Nanobody design against a YdhG-like protein

A tyrosine near the N-terminus of the target sits at the centre of this site, where all three CDRs and the framework of the starting nanobody meet it. The target is a YdhG-like domain-containing protein from Salisediminibacterium halotolerans. All structures and binding effects described here are computed, and none has been measured.

Target sequence: MIEFYEYLQHIDNEHHREKVADILQWLKAEYPQLDAQMKWNTPMFTDSGSFIIGLSTAKGHISIALEQDVIAQFEEAIEQAGYSQTERMFRIRWGEDVDYDLLKKIVDEAIEKKQGQTTFWQ

Starting nanobody: DVQLVESGGGLVQPGGSLRLSCAASGDTFRSAHFGWYRQAPGKQRELVATILSSGSTDYADSVKGRFTISRDNAKNTVYLQMNSLRPEDTAVYYCNALARTRGGKSENYWGQGTLVTVSS

In silico complex, binder last:
Amino acid sequence: MIEFYEYLQHIDNEHHREKVADILQWLKAEYPQLDAQMKWNTPMFTDSGSFIIGLSTAKGHISIALEQDVIAQFEEAIEQAGYSQTERMFRIRWGEDVDYDLLKKIVDEAIEKKQGQTTFWQ
Amino acid sequence: DVQLVESGGGLVQPGGSLRLSCAASGDTFRSAHFGWYRQAPGKQRELVATILSSGSTDYADSVKGRFTISRDNAKNTVYLQMNSLRPEDTAVYYCNALARTRGGKSENYWGQGTLVTVSS
Repeated sequence: MIEFYEYLQHIDNEHHREKVADILQWLKAEYPQLDAQMKWNTPMFTDSGSFIIGLSTAKGHISIALEQDVIAQFEEAIEQAGYSQTERMFRIRWGEDVDYDLLKKIVDEAIEKKQGQTTFWQ
Repeated sequence: DVQLVESGGGLVQPGGSLRLSCAASGDTFRSAHFGWYRQAPGKQRELVATILSSGSTDYADSVKGRFTISRDNAKNTVYLQMNSLRPEDTAVYYCNALARTRGGKSENYWGQGTLVTVSS
């Protein structure tokens, strides 16, 4: 969490900060092969320079950013978890539980789709 | 408000050990995140270890395997165990707390620092 400690300082609400910290620490622990970094003032995880997953916050929710083909593949599962979504992200409201089983499936697939790719975007 | 008081600094030979303590006052210790920073003469302050309210820890590459951060919620105290100390670890060490104010905002709180000198 060295990479994100100062980002957490910008999250005023204690509950919001703790939820974000838990997600970021989970990603680091589950995916030590991913590079954790700040890019465009946003926590991001890359695999050999290719974008895998990003996190940002808004007043009402956390946004989980992914490539469009990954969002499309998991559209039904994301909806069944109760999360709203766009083509590029899904949203976890502050009062909602984080579905880490779903998140693991999503990130595993995102990593697989990027194998051999070295450009940031597809 | 949170007050932080560091202690445990001193002079130590290369290869030696020290344990730094950060005593925290206030009622938000258990929900706070803590970091140890250090500042060597002529250098920028750097974050060397973090411990989240969950107990999760992380370290700068320069101290991994040698330093251990921990917290004792019962004593409202954060520790930095420093082993295998090197001359380049010489610095003033600062405790930082990221904690909620009465208004619900996050604020950073800093101690006054404790000097660690590693020299033969």

Residues are numbered sequentially along each chain, without an antibody numbering scheme. The tyrosine is target Y5. On one side of it, the binder's CDR2 covers target M1 and I2. On the other, CDR3 lies along a polar stretch formed by target Q9, D12, E14 and R17. Each trial mutates the reference, the best binder so far, and is compared with it.

Trial 1, S31D/Y59F/S106R, is expected to reduce affinity sharply. In the reference, binder S31 hydrogen bonds to target E14, Y59 grazes target I2, and S106 hydrogen bonds to target R17 and the D12 backbone. The variant has no reliable docked structure. Aspartate near E14 and arginine near R17 could each cause charge repulsion, but their effects cannot be separated.

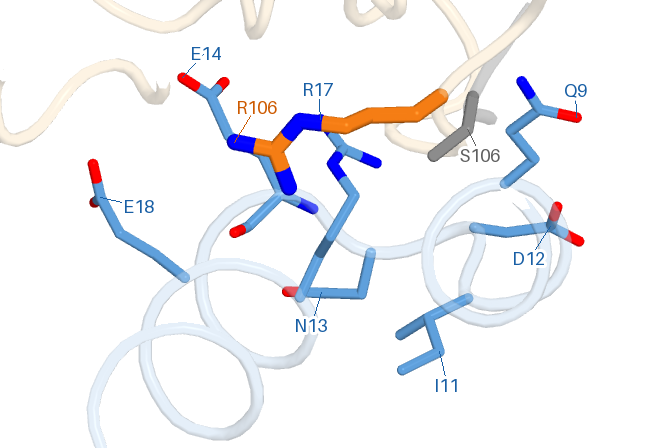
S106R laid onto the reference pose near target D12 and R17, with the old side chain gray, the new one orange and target residues blue. Throughout, dashed lines are the polar contacts of just the one model drawn; the text counts only contacts that most of the models share.

Trial 2 makes D58Y alone, and the modelled interface deteriorates severely. Binder D58 hydrogen bonds to the backbone of target M1 and I2 and forms a salt bridge with target K28, although it also lies near the like charge of target E3. With tyrosine, no convincing complex emerges. A small carboxylate probably suits this chain end in a way that a bulky neutral ring cannot.

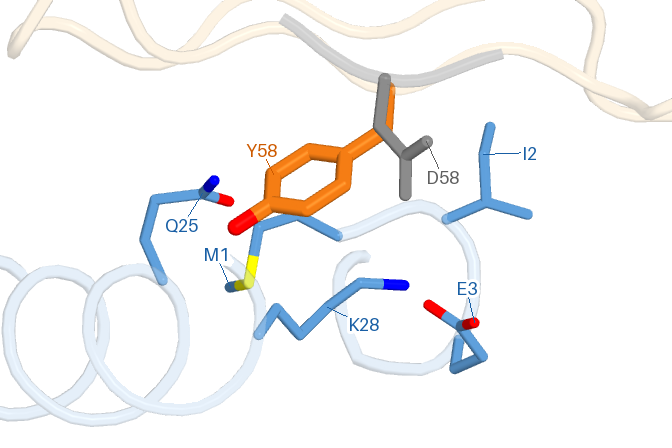
D58Y laid onto the reference pose beside target M1, I2, E3 and K28.

Trial 3 combines L52M/D58I/S106Q and is expected to reduce affinity greatly. Binder L52 rests against target M1, which D58 also holds, while S106 works at the other end of the site. The variant cannot be placed with confidence. Isoleucine can make none of the aspartate's side-chain hydrogen bonds, which is a plausible cause, though the other mutations may contribute.

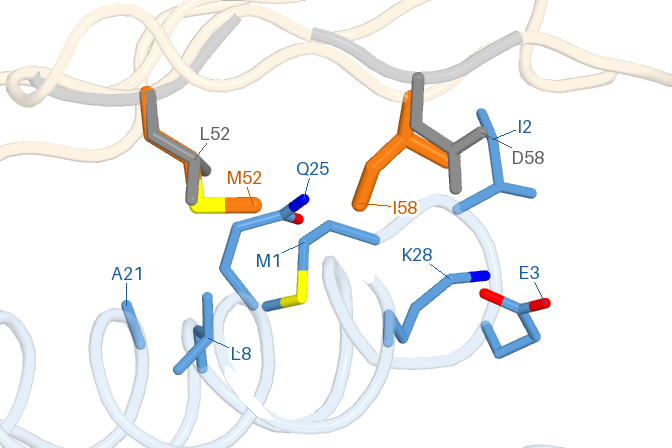
D58I and L52M laid onto the reference pose near target M1, I2 and K28.

In trial 4, H33K/T50P/D58Y, the modelled interface deteriorates badly. Binder H33 has a backbone hydrogen bond to target Y5, and T50 lies against target I2 and Y5. No dependable new contacts are available. Since D58Y is already damaging alone, this trial says little about the lysine or the proline.

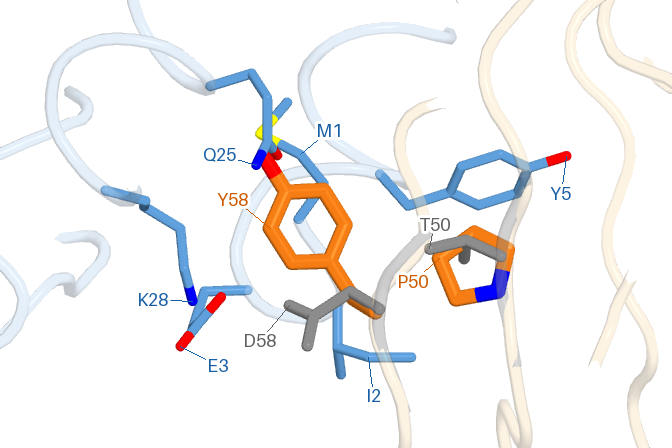
D58Y and T50P laid onto the reference pose near target M1, I2, Y5 and K28.

Trial 5 changes CDR3 with R100H/S106Y/N108Q, which is expected to reduce affinity by a wide margin. The mutations affect the salt bridge from binder R100 to target E14, the serine's bonds to target D12 and R17, and the hydrogen bond from binder N108 to target Q9. The resulting pose is uncertain. Loss of charge and crowding by the tyrosine are both possible explanations.

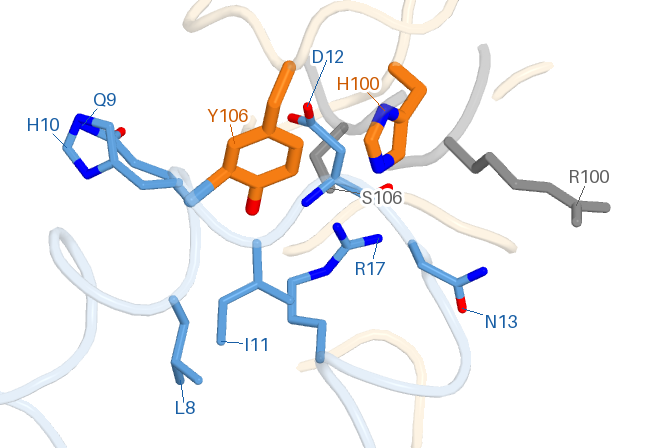
S106Y and R100H with target Q9, D12 and R17.

With S31P in trial 6, the modelled interface deteriorates. Proline cannot replace the serine's hydrogen bond to target E14 and only brushes that residue. Binder H33 also loses its backbone bond to target Y5, and binder L98 loses contact with target L8, suggesting that the rigid ring disturbs CDR1 and its neighbours.

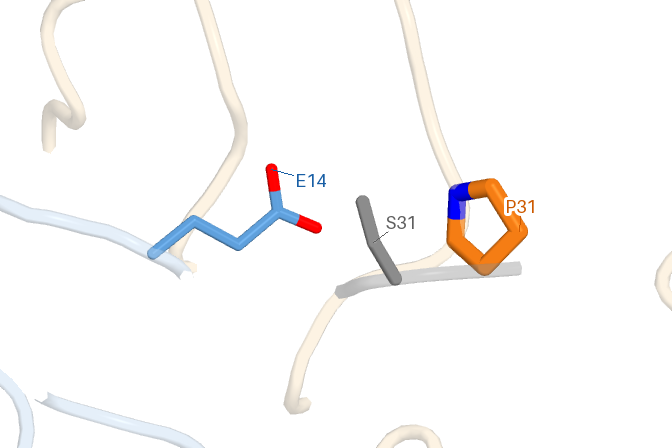
S31P beside target E14.

Trial 7, S106T, is expected to reduce affinity substantially. Threonine retains a hydroxyl that could serve target D12 and R17 as the serine's does, yet the variant has no trustworthy pose. The added methyl group may fit poorly in the loop as it stands, but the contacts do not explain so large an effect.

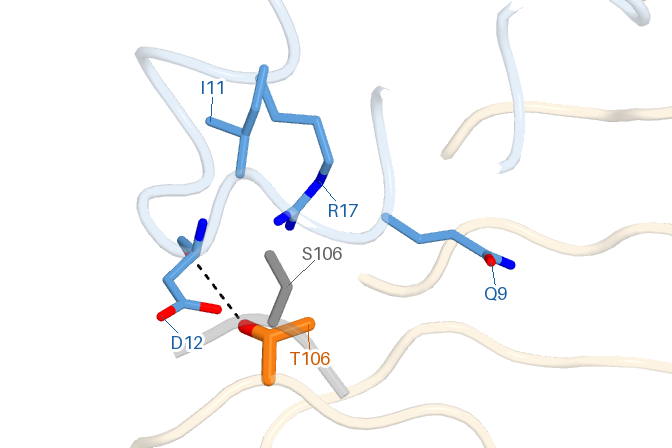
S106T with target Q9, I11, D12 and R17.

Trial 8 makes H33F, and the modelled interface improves greatly. Phenylalanine keeps the backbone hydrogen bond to target Y5 and adds packing against target L8, R17, E18 and A21. The ring appears to fill a patch made of leucine, alanine and the carbon stems of charged side chains, a reminder that a charged surface can still offer hydrophobic contact. The gain comes despite lost packing of binder L98 on target L8 and binder R100 on target E14. H33F is carried forward in the new reference.

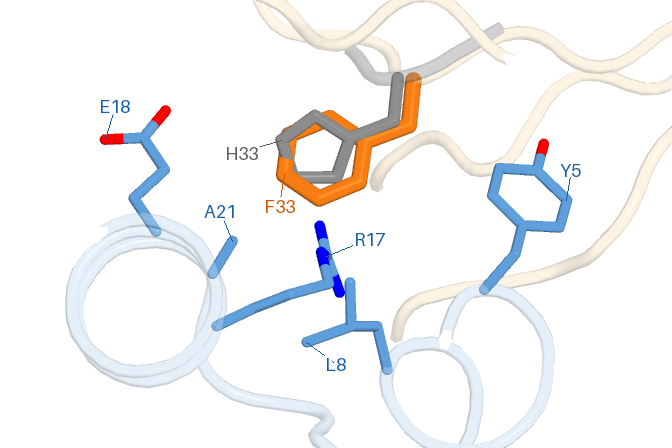
H33F among target Y5, L8, R17, E18 and A21.

Trial 9, F33L/G35Y/G104N, is expected to reduce affinity. In the reference, binder F33 and G35 both make backbone bonds to target Y5, and G104 skims target D12. The variant docks elsewhere: L33 meets target D108 and E112, Y35 meets target K104, K105 and D108, and N104 lightly touches target Q73. The move suggests that the original fit is spoiled, perhaps because tyrosine takes up room that glycine leaves for target Y5.

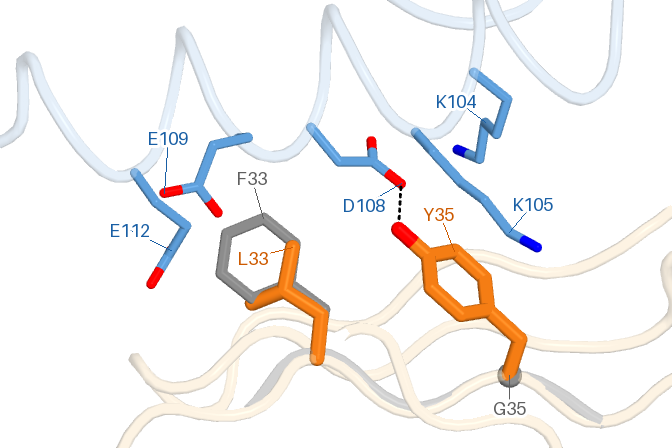
F33L and G35Y near target K104, K105, D108 and E112, with the old binder laid onto the new pose.

In trial 10, A97V, the modelled interface deteriorates. Alanine and valine both have only marginal contact with target Y5, and binder S56 even gains a hydrogen bond to target Q25. The contacts do not account for the decline.

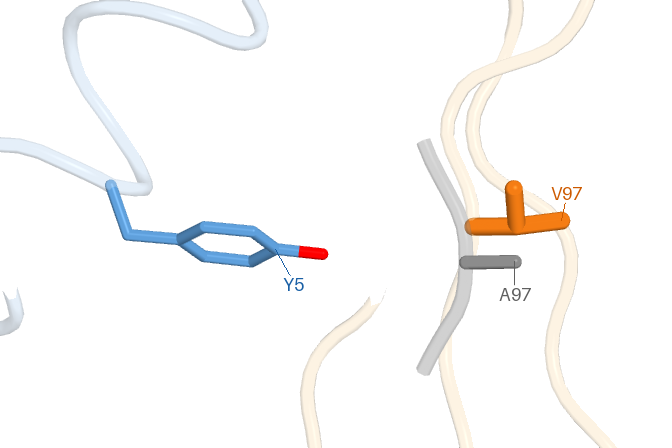
A97V near target Y5.

Trial 11, S53H, is expected to leave affinity essentially unchanged. Serine at this CDR2 position hardly reaches target E18 in the reference, whereas histidine lies against it. The extra contact brings no evident benefit, and the reference keeps serine.

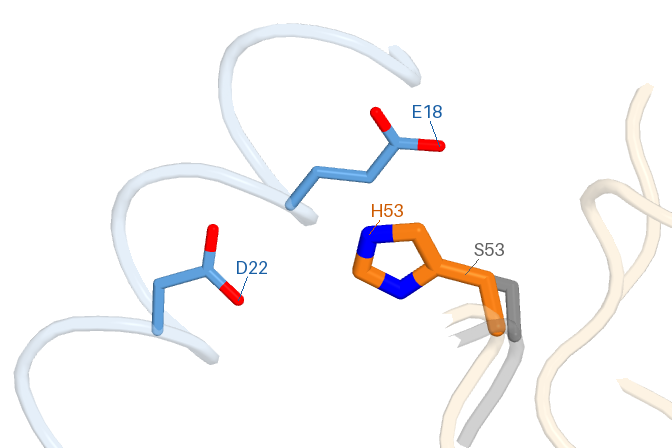
S53H with target E18 and D22.

Trial 12 makes G35R, and the modelled interface deteriorates drastically. Binder G35 comes close enough to target Y5 for a backbone hydrogen bond, while the arginine variant finds no reliable placement. A long charged side chain probably obstructs this approach, consistent with the displaced pose of the variant carrying G35Y.

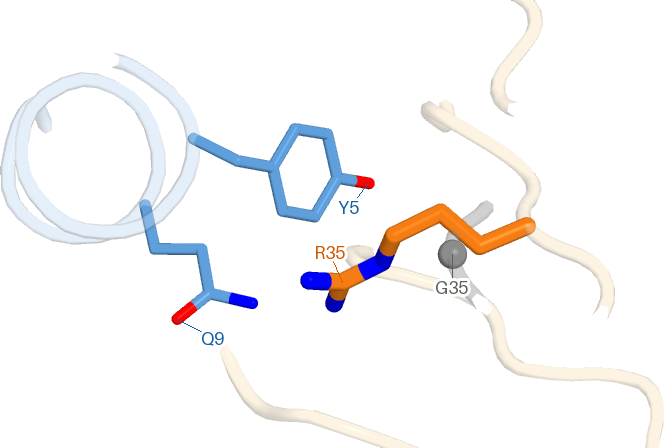
G35R with target Y5 and Q9.

Trial 13, Y59K/N96R/S106E, is expected to reduce affinity steeply. Binder Y59 is peripheral, but N96 hydrogen bonds to target Y5 and S106 bonds to target D12 and R17. The new pose is too uncertain to read. Arginine might crowd Y5, and glutamate might be repelled by D12 despite the nearby R17.

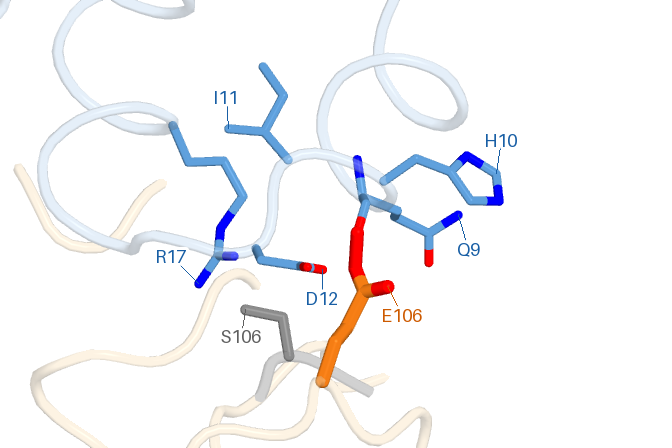
S106E with target Q9, D12 and R17.

With F33P/S53N/D58N in trial 14, the modelled interface deteriorates severely. Proline removes the aromatic ring that covers target L8 and A21, and asparagine at binder position 58 removes the charge that pairs with target K28. Binder S53 has little contact to lose. No credible complex is obtained, and the blame cannot be assigned to one mutation.

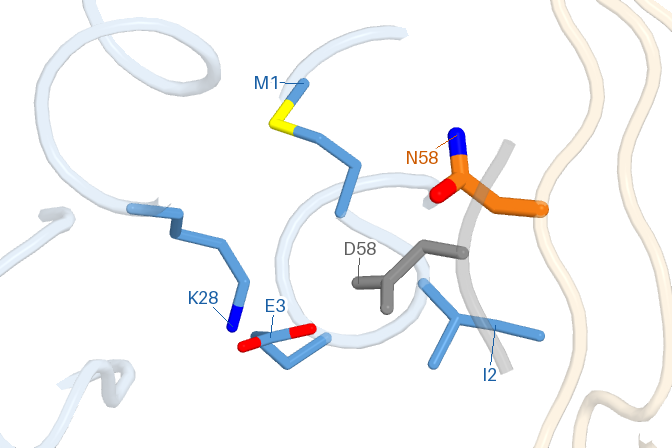
D58N with target M1, I2, E3 and K28.

Trial 15, L98I/K105P/S106T, is expected to enhance affinity. Binder I98 keeps the leucine's contacts with target Q9 and R17 and also reaches target Y5. P105, like the lysine before it, scarcely meets target D12. T106 preserves the bonds to target R17 and the D12 backbone, adds further hydrogen bonding to D12, and packs against target Q9. Elsewhere, binder T50 gains a bond to the target M1 backbone, N96 gains a backbone bond to target Y5, and R100 moves its salt bridge from target E14 to D12.

All three mutations join H33F in the reference. S106T alone is strongly unfavourable in the starting design, so its effect seems to depend on its surroundings. Proline may shape the loop to accept threonine, or binder I98 or F33 may adjust the fit, but no variant distinguishes these possibilities.

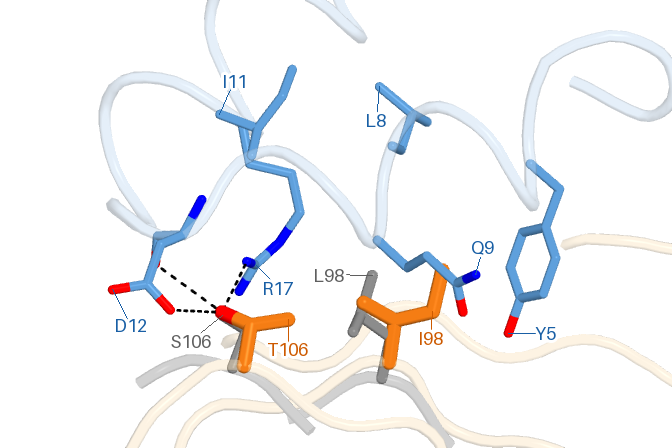
S106T and L98I with target Y5, Q9, D12 and R17.

Trial 16 makes T106R, and the modelled interface deteriorates sharply. Arginine still touches target D12, but it gives up the threonine's hydrogen bonds and brings a positive charge close to target R17. The recently gained bonds from binder T50 and N96 disappear, as does the contact of F33 with target E18. Lost bonding and repulsion probably outweigh any attraction to the nearby aspartate.

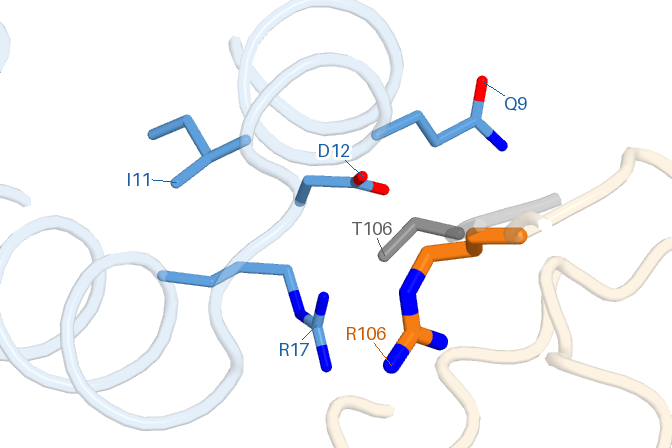
T106R with target Q9, I11, D12 and R17.

Trial 17, F33M/F34W/R100K, is expected to reduce affinity heavily. Methionine packs against target Y5, L8, Q9 and R17 but no longer covers E18 and A21. Binder position 34 remains barely in contact with target Y5, and K100 fails to keep the salt bridge to target D12. Binder N96 gains a bond to target Q9 while losing its packing and backbone bond with Y5, and T50 loses its bond to target M1. Ring shape and arginine's reach may both matter, though the buried bulk of a tryptophan could also contribute.

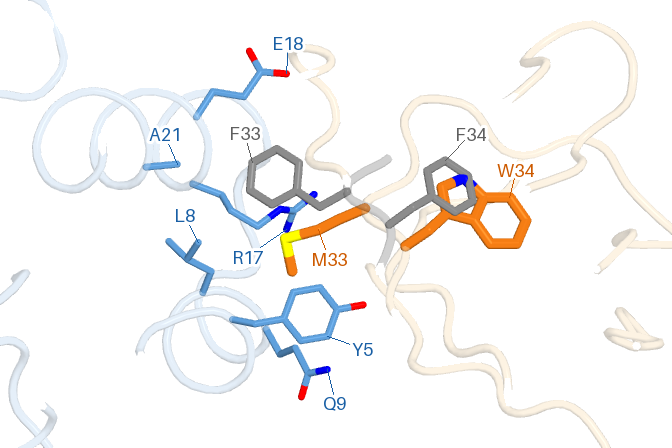
F33M and F34W with target Y5, L8, R17, E18 and A21.

In trial 18, G35P/T50P/N108D, the modelled interface deteriorates greatly. In the reference, these binder positions hydrogen bond to target Y5, M1 and Q9, respectively. The variant yields no dependable pose. Proline lacks a backbone NH and can distort a strand, while aspartate lacks asparagine's side-chain donor, so any of the mutations could be responsible.

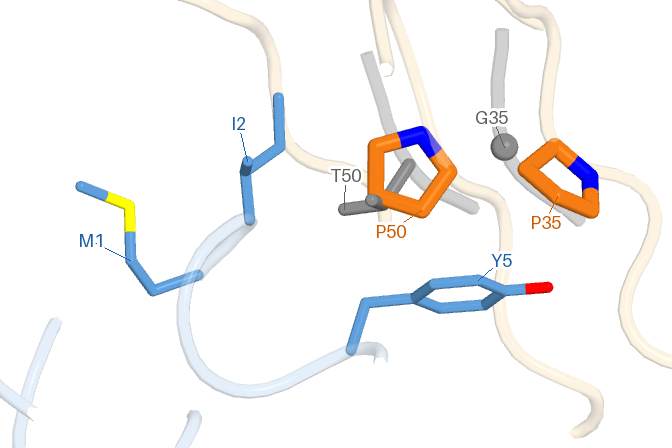
T50P and G35P with target M1, I2 and Y5.

The best design overall comes from trial 15 and carries H33F/L98I/K105P/S106T. Its interface is predicted with confidence, and the mutations together are expected to enhance affinity greatly over the start.

Final nanobody: DVQLVESGGGLVQPGGSLRLSCAASGDTFRSAFFGWYRQAPGKQRELVATILSSGSTDYADSVKGRFTISRDNAKNTVYLQMNSLRPEDTAVYYCNAIARTRGGPTENYWGQGTLVTVSS

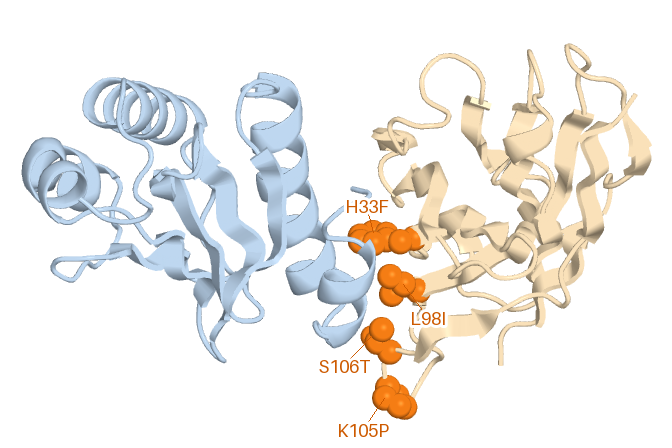
The final complex, with the target pale blue, the binder pale orange and the side chains that differ from the start as orange spheres.

The predictions favor a binder that encloses target Y5, with glycine at binder position 35 leaving room and Y37, L47, T50, N96 and I98 around the ring. They favor phenylalanine at position 33, the only gain traced to a single mutation, to cover target L8, R17, E18 and A21. The flanks call for polar groups: aspartate at binder position 58 for the target's N-terminal backbone and K28, and a small hydroxyl side chain at 106 for target D12 and R17. That side chain is serine in the starting loop, or threonine when accompanied by F33, I98 and P105. Binder S31, R100 and N108 support the interface at target E14, D12 and Q9, although R100 and N108 are never tested alone.

The predictions argue against bulky residues at binder positions 35, 58 and 106, positive charge beside target R17, and proline at position 31. Prolines at 33, 35 and 50 also look risky, though they appear only alongside other mutations.